Q: The target is ribosome modulation factor: MPRQNGLGWDLESLSRAYRQGYAAGYIGMARDRCPYRGDVVVSAWEAGWEDGAITLAEAHKVERVRIA
The starting binder is a nanobody: EVQLVESGGGLVQPGGSLRLSCAASGFTVSEVLMAWFRQAPGKEREGVSGIFIDDGSTYYADSVKGRFTISSDNAKNTVYLQMNSLRPEDTAVYYCARFDFKDRGGRTILDNEYWGKGTLVTVSS

A model of the two together, with the target as the first chain:
């Protein structure tokens, strides 16, 4: 029975955690600096972190992928 | 069509300040991260700062924390990067970027990304 919306695992909280992880990843913050506790929210944050880190790595490889 | 235009770059002495602007074309989306990256000659592009437009939360690379401040003016669709206590190692082309997110199958994913052309900041005596 889902009644844990105040515990940080509702869909909005997971979306927020993912986006916060994404920001952390692209600015080069270490993965272990995740601010959350709890397996589900931490997993969302880490997924974002990995995607943000990929964005940074792709920017390294592709010199001007956007305009040119 | 989303376009990002950076401005405010220039030559400044160490210890000085500059404010960069990134003007976005008018549009409304709810889950947007506006970000600054920079690339110095001969170095890899690195992330500098970011702000989520919907809740105003901000993020900074450790190398700029306490010296740079990101902010937004949503009425003008513009984000700013206030750069204080500038150092020669801050010399770079600064790029504005926009990342749009959406929910898909109960997960948030990146939907679109957009990049500006960059503005040069030179910190030199």
């Amino acid at each position: 029975m889902p009644r844990q919306n105040g515990l940080g695992w509702d869909l909005e909280s997971l979306s927020r955690a993912y986006r916060q992880g994404y920001a952390a990843g692209y600015i080069g913050m270490a993965r272990d600096r995740c601010p959350y506790r709890g397996d589900v929210v931490v997993s969302a944050w880490e997924a974002g972190w990995e995607d943000g880190a990929i964005t940074l790595a792709e920017a390294h490889k592709v010199e001007r992928v956007r305009i040119a | 069509e989303v376009q990002l235009v950076e401005s405010g770059g220039g030559l400044v002495q160490p210890g000085g300040s500059l404010r960069l602007s990134c003007a976005a074309s008018g549009f409304t989306v709810s889950e947007v991260l506006m970000a600054w990256f920079r690339q110095a000659p001969g170095k890899e592009r690195e992330g500098v700062s970011g702000i989520f437009i919907d809740d105003g939360s901000t993020y900074y690379a450790d190398s700029v924390k306490g010296r740079f401040t990101i902010s937004s003016d949503n009425a003008k669709n513009t984000v700013y990067l206030q750069m204080n206590s500038l150092r020669p190692e801050d010399t770079a082309v600064y790029y504005c970027a926009r990342f749009d997110f959406k929910d898909r199958g109960g997960r948030t994913i990146l939907d679109n990304e957009y990049w500006g052309k960059g503005t040069l900041v030179t910190v030199s005596s």
Where do they meet?

A: Mainly along the target helix bearing Ser15, Tyr18, Arg19, Tyr22, Ala23 and Tyr26. The structures are models, so every effect on binding is a prediction. Substitutions are always in the nanobody, numbered sequentially.

Q: Where does a candidate with proline in place of Gly50, leucine in place of Ile109 and phenylalanine in place of Leu110 stand?

A: Far behind the start, as predicted, with no reliable pose. Gly50's backbone hydrogen-bonds to target Tyr26, which rigid proline might disrupt, but blame cannot be assigned.

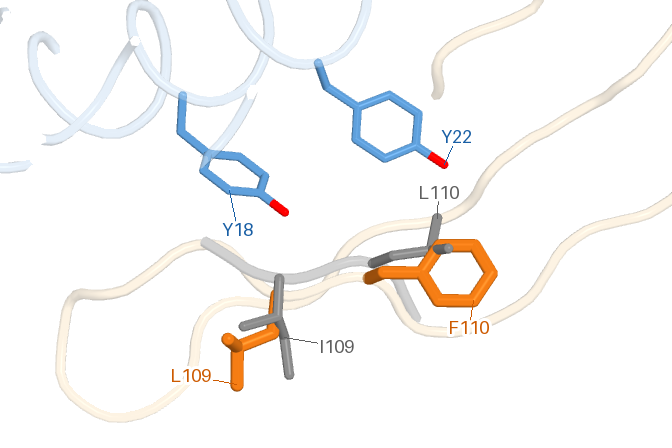
Leu109 and Phe110 overlaid on the earlier pose near target Tyr18 and Tyr22, with old side chains gray, new ones orange and target residues blue. Only one of the repeated predictions is pictured each time, with dashes for its possible hydrogen bonds; the text goes by what most predictions agree on, which may be fewer bonds.

Q: What's the effect of phenylalanine in place of Leu33, with arginine in place of both Asp54 and Phe101?

A: Strongly negative in the model, which finds no dependable pose. Asp54 pairs with target Arg19 and Phe101 rests against it, so arginines there could repel it.

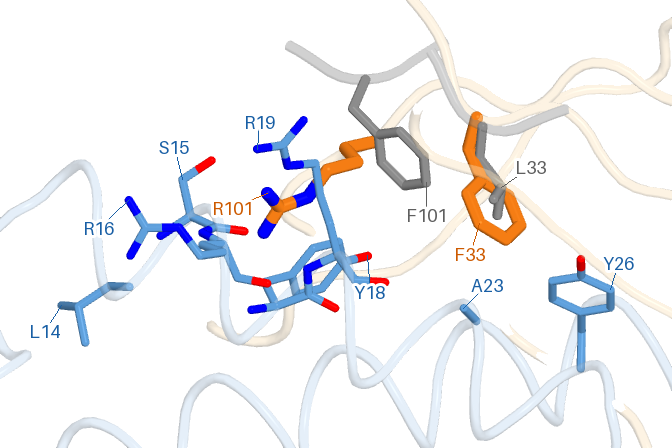
Phe33 and Arg101 overlaid on the earlier pose near target Tyr18, Arg19 and Tyr26.

Q: Predict the outcome of threonine in place of Ile109.

A: Complex formation is predicted to be favoured, making this the running best. Both residues, in CDR3, only graze target Tyr18. Binder Phe99 gains contact with target Tyr26 while binder Glu44 loses a hydrogen bond, so the contacts offer no clear explanation.

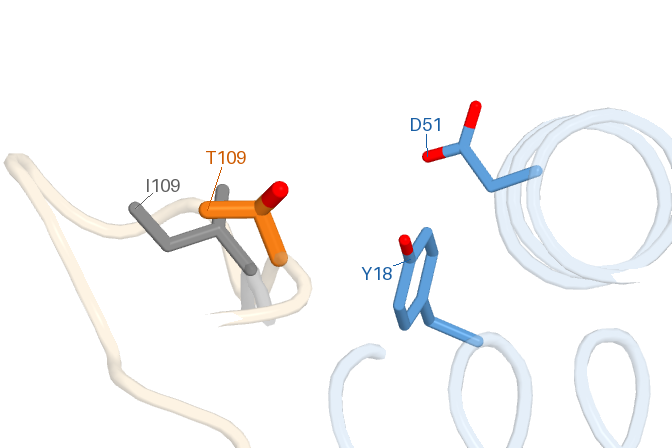
Threonine in place of Ile109, near target Tyr18 and Asp51.

Q: Gain, loss or neutral for aspartate in place of Glu31, phenylalanine in place of Leu33 and tyrosine in place of Phe99?

A: A predicted gain, and all are carried forward. In CDR1, Glu31 lies near the target's like-charged Glu12, whereas Asp31 forms a salt bridge with Arg19. Phe33 keeps leucine's contacts, and Tyr99 adds a hydrogen bond to target Tyr26. Any of these may contribute.

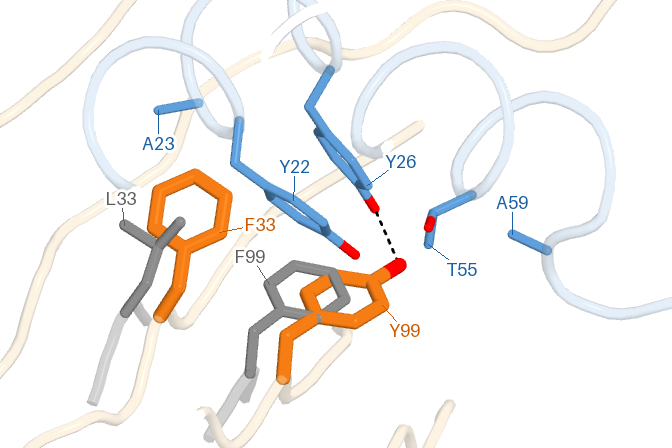
Phe33 and Tyr99 near target Tyr22, Ala23 and Tyr26.

Q: Where does tyrosine in place of Phe33, tryptophan in place of Phe52 and methionine in place of Gly106 leave the binder?

A: Far behind the running best in predicted binding, without a credible pose. Both phenylalanines lie against target Ala23, where extra bulk may not fit.

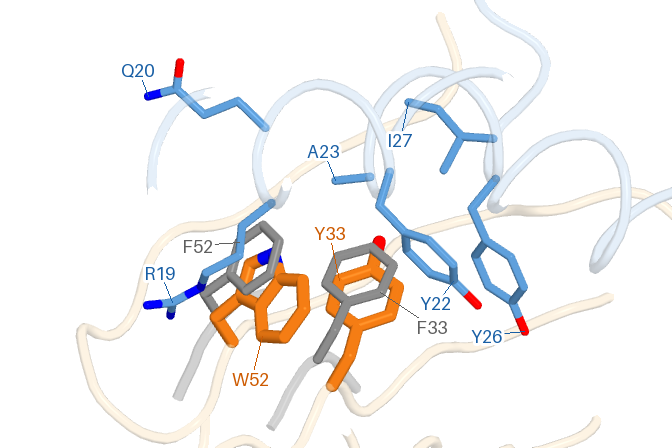
Tyr33 and Trp52 near target Arg19, Ala23 and Tyr26.

Q: What's the effect of tyrosine in place of Phe33, serine in place of Tyr59 and valine in place of Phe101?

A: Sharply negative, by prediction. The binder shifts, and Tyr33 misses target Tyr22 and Tyr26. The smaller Ser59 and Val101 merely brush the helix their aromatic predecessors covered.

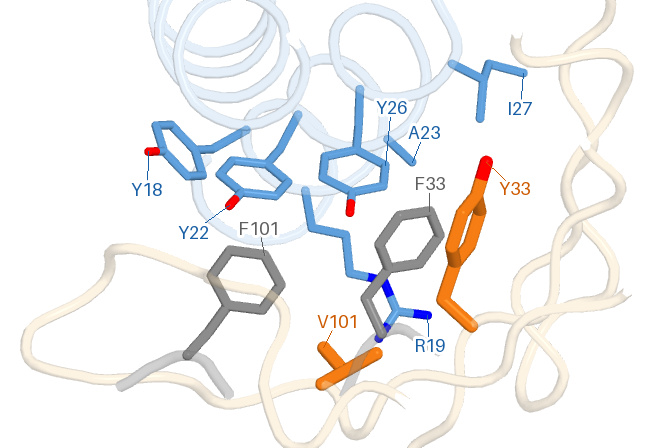
Tyr33 and Val101 near target Tyr18, Tyr22 and Tyr26.

Q: What do you predict for lysine in place of Phe33, tyrosine in place of Asp55 and phenylalanine in place of Tyr99?

A: Complex formation should be heavily disfavoured, and no firm pose emerges. The candidate removes Asp55's salt bridge to target Arg16 and Tyr99's hydroxyl, and may bury a charge at 33.

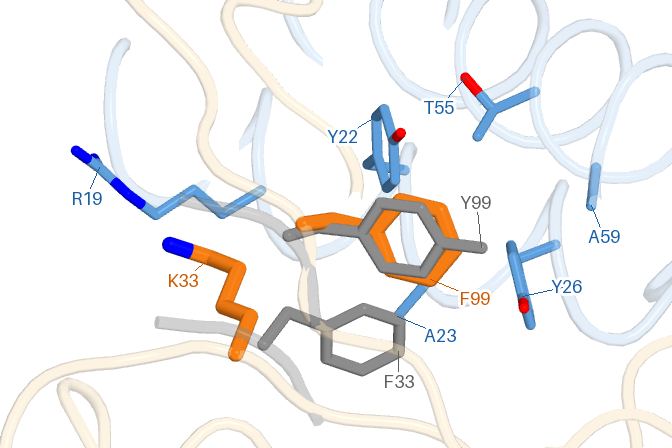
Lys33 and Phe99 overlaid on the earlier pose near target Tyr22 and Tyr26.

Q: How would you label leucine in place of Phe33, alone?

A: A large predicted loss. Leucine still touches target Tyr22 and Ala23 but not Tyr26, suggesting that the ring's reach matters in this setting.

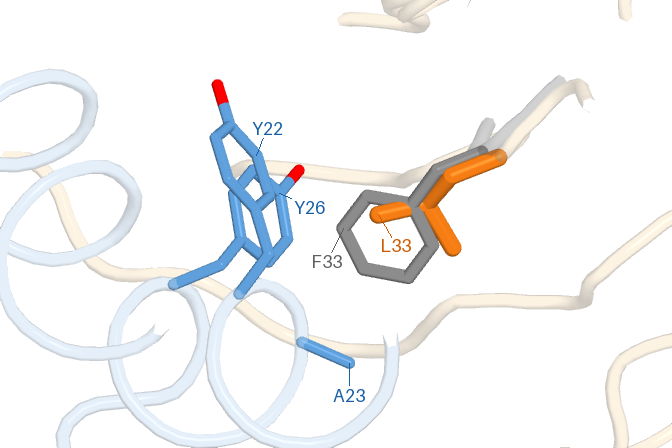
Leucine in place of Phe33, near target Tyr22, Ala23 and Tyr26.

Q: Where does the candidate with tyrosine in place of Phe33, isoleucine in place of Phe52 and aspartate in place of Tyr59 stand?

A: Far behind, in the prediction. It docks differently: Tyr33 again misses both target tyrosines, Ile52 trades target Arg19 and Ala23 for Gln20, and Asp59 meets Ala24 instead of tyrosine's broader patch.

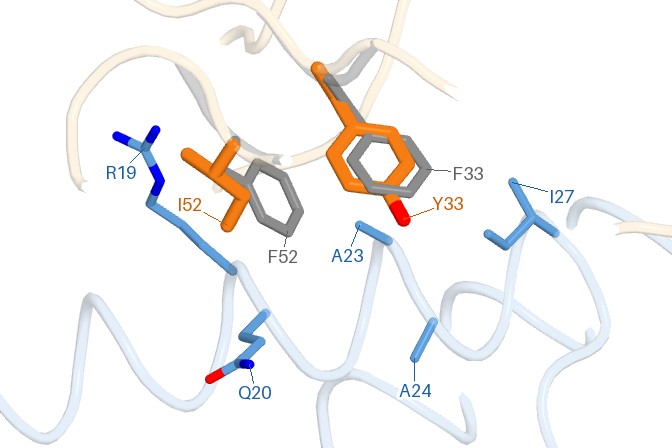
Tyr33 and Ile52 near target Arg19, Gln20 and Ala23, with the old binder overlaid on the new pose.

Q: What's the effect of glutamine in place of both Phe52 and Asp103, with valine in place of Tyr99?

A: Very negative, as modelled. The binder moves, and Gln52 leaves target Ala23. Val99 cannot hydrogen-bond to target Tyr26, and neutral Gln103 keeps the bond to target Ser15 but loses the salt bridge to Arg19.

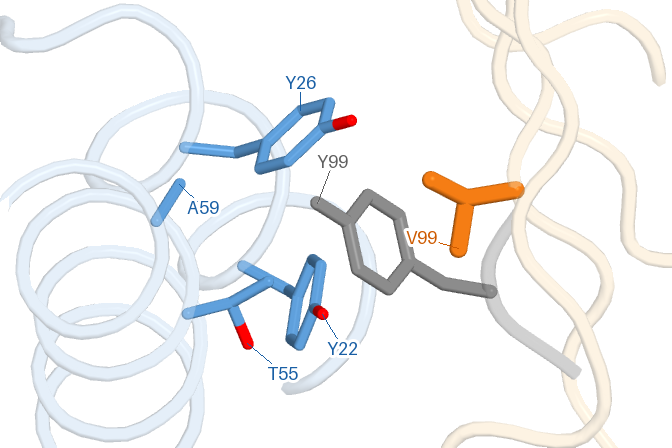
Valine in place of Tyr99, near target Tyr22, Tyr26 and Thr55.

Q: Predict the outcome of valine in place of Phe33, tyrosine in place of Phe101 and alanine in place of Leu110.

A: Complex formation is predicted to be strongly disfavoured, with the pose uncertain. All these positions border target Tyr22, and shrinking 33 and 110 may leave it poorly covered.

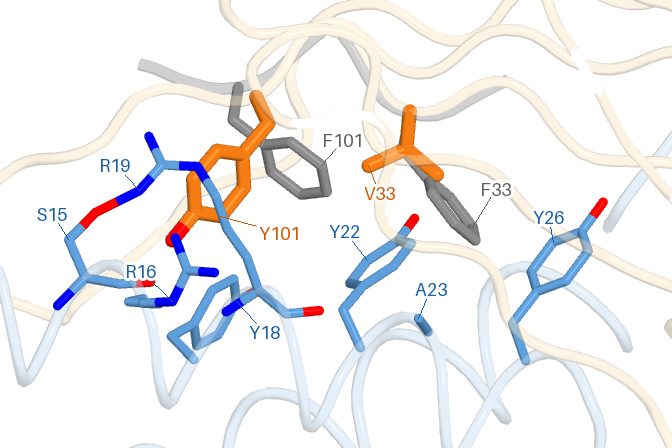
Val33 and Tyr101 overlaid on the earlier pose near target Tyr18, Arg19 and Tyr22.

Q: Gain, loss or neutral for leucine in place of both Phe33 and Phe52, with serine in place of Asn112?

A: A predicted gain, and the new running best. Leu33 again misses target Tyr26, but the binder resettles. In CDR2, Leu52 keeps target Arg19 and exchanges Ala23 for Gln20, while Asp54 gains a salt bridge to target Arg16 despite nearing Glu12. Position 112 has no lasting contact either way. Since Leu33 alone fares badly, its value apparently depends on the accompanying substitutions.

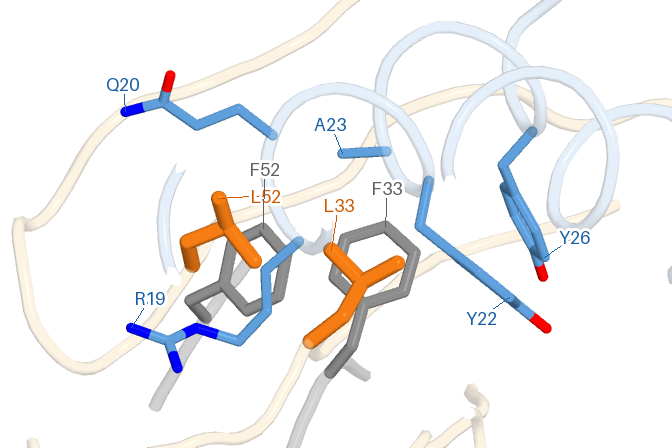
Leu33 and Leu52 near target Arg19, Gln20, Tyr22 and Ala23.

Q: Where does histidine in place of Phe101 stand?

A: Far behind the running best, by prediction. Phenylalanine spans target Tyr18, Arg19 and Tyr22, while histidine retains only Tyr22, and binder Asp54 loses its bridge to Arg16. This patch seems to need the larger, less polar ring.

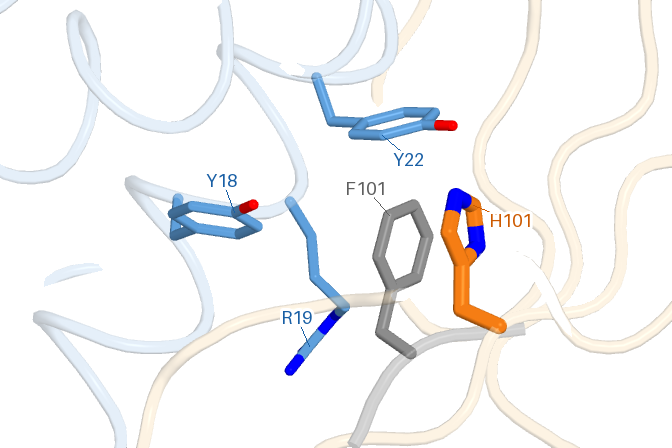
Histidine in place of Phe101, near target Tyr18, Arg19 and Tyr22.

Q: What's the effect of phenylalanine in place of Asp31, with glycine in place of both Leu33 and Asp55?

A: Strongly negative in the model, with no trustworthy pose. Gone are the side chains that pair with target Arg19, cover Tyr22 and Ala23, and hydrogen-bond to Gln20.

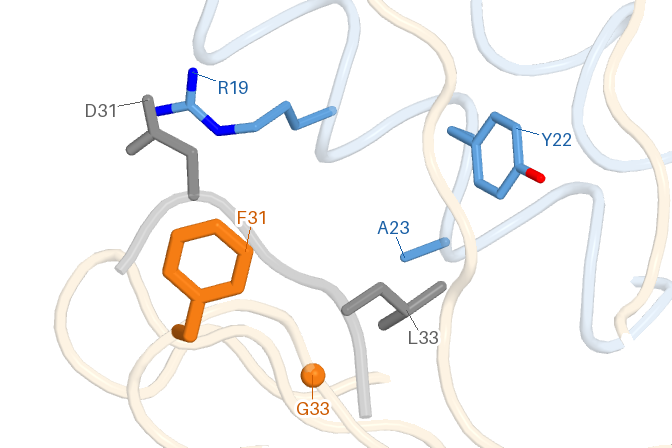
Phe31 and Gly33 near target Arg19, Tyr22 and Ala23.

Q: What do you predict for tyrosine in place of Asp103, isoleucine in place of Thr108 and glycine in place of Tyr114?

A: Complex formation should be greatly disfavoured. Asp103 and Thr108 both hydrogen-bond to target Ser15, whereas their replacements hold no stable contact in the shifted pose. Position 114 lacks one before and after.

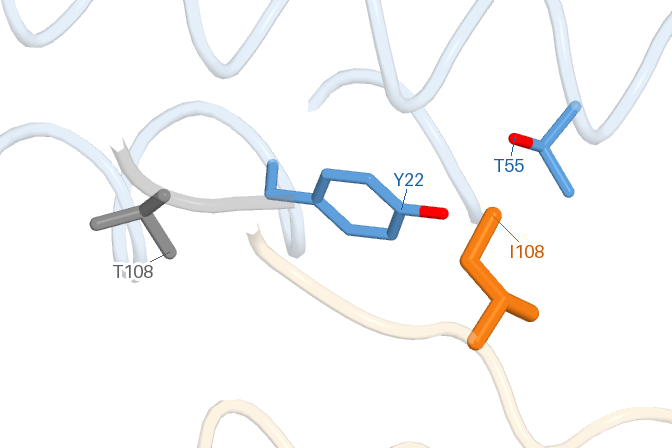
Isoleucine in place of Thr108, with target Tyr22 and Thr55 and the old binder overlaid on the new pose.

Q: How would you label isoleucine in place of Val29, proline in place of Tyr99 and glutamate in place of Asp103?

A: A large predicted loss. As the binder shifts, Pro99 gives up target Thr55 and the hydrogen bond to Tyr26. Glu103 loses target Ser15 despite keeping its charge. Position 29 stays off the interface.

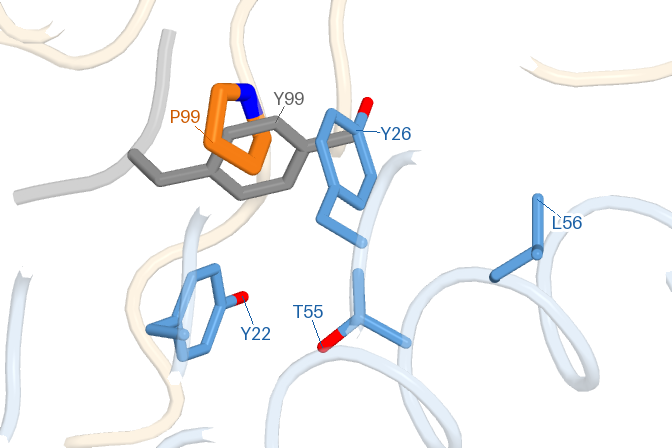
Proline in place of Tyr99, near target Tyr22, Tyr26 and Thr55.

Q: Where does aspartate in place of Val32, isoleucine in place of Thr109 and alanine in place of Leu110 leave the binder?

A: Far behind in predicted binding. The pose moves, and none of the new residues holds a contact. Alanine is probably too short to reach target Tyr22 as leucine does, though the other substitutions may matter too.

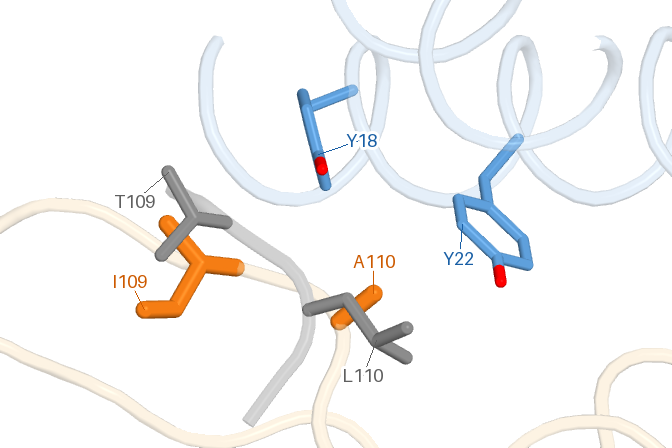
Ile109 and Ala110 near target Tyr18 and Tyr22.

Q: Which design is best overall?

A: The one carrying Asp31, Leu52, Tyr99, Thr109 and Ser112, with Leu33 restored. It is predicted to bind far better than the start, through a confidently modelled interface: EVQLVESGGGLVQPGGSLRLSCAASGFTVSDVLMAWFRQAPGKEREGVSGILIDDGSTYYADSVKGRFTISSDNAKNTVYLQMNSLRPEDTAVYYCARYDFKDRGGRTTLDSEYWGKGTLVTVSS

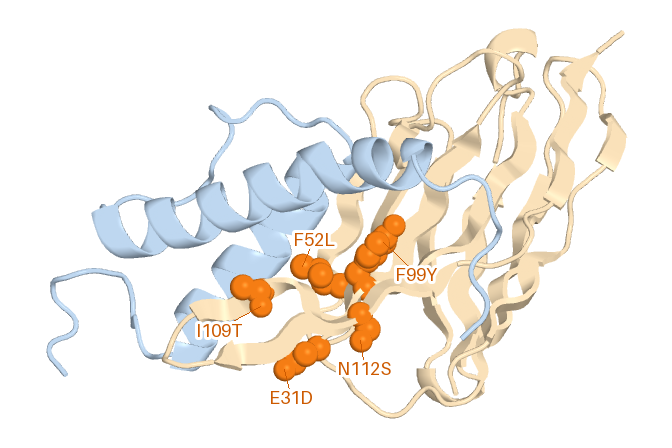
The final complex, with the target pale blue, the binder pale orange and side chains differing from the start as orange spheres.

Q: What does this target want from a binder?

A: The predictions favour hydrophobic cover along its helix: Phe101 over target Tyr18, Arg19 and Tyr22, Leu110 against Tyr22, and Tyr59 over Gln20 and Ala23. Position 33 suits phenylalanine alongside Phe52, or leucine alongside Leu52 and Ser112.

They also favour aspartates at 31 and 54 facing the target's arginines, and hydrogen bonds from Tyr99 to target Tyr26, Asp55 to Gln20, and Asp103 and Thr108 to Ser15. Threonine beats isoleucine at 109.

They argue against histidine at 101 and, less certainly because the substitutions come in groups, against positive charge near target Arg19, tyrosine at 33, and shrinking 59, 99 or 110.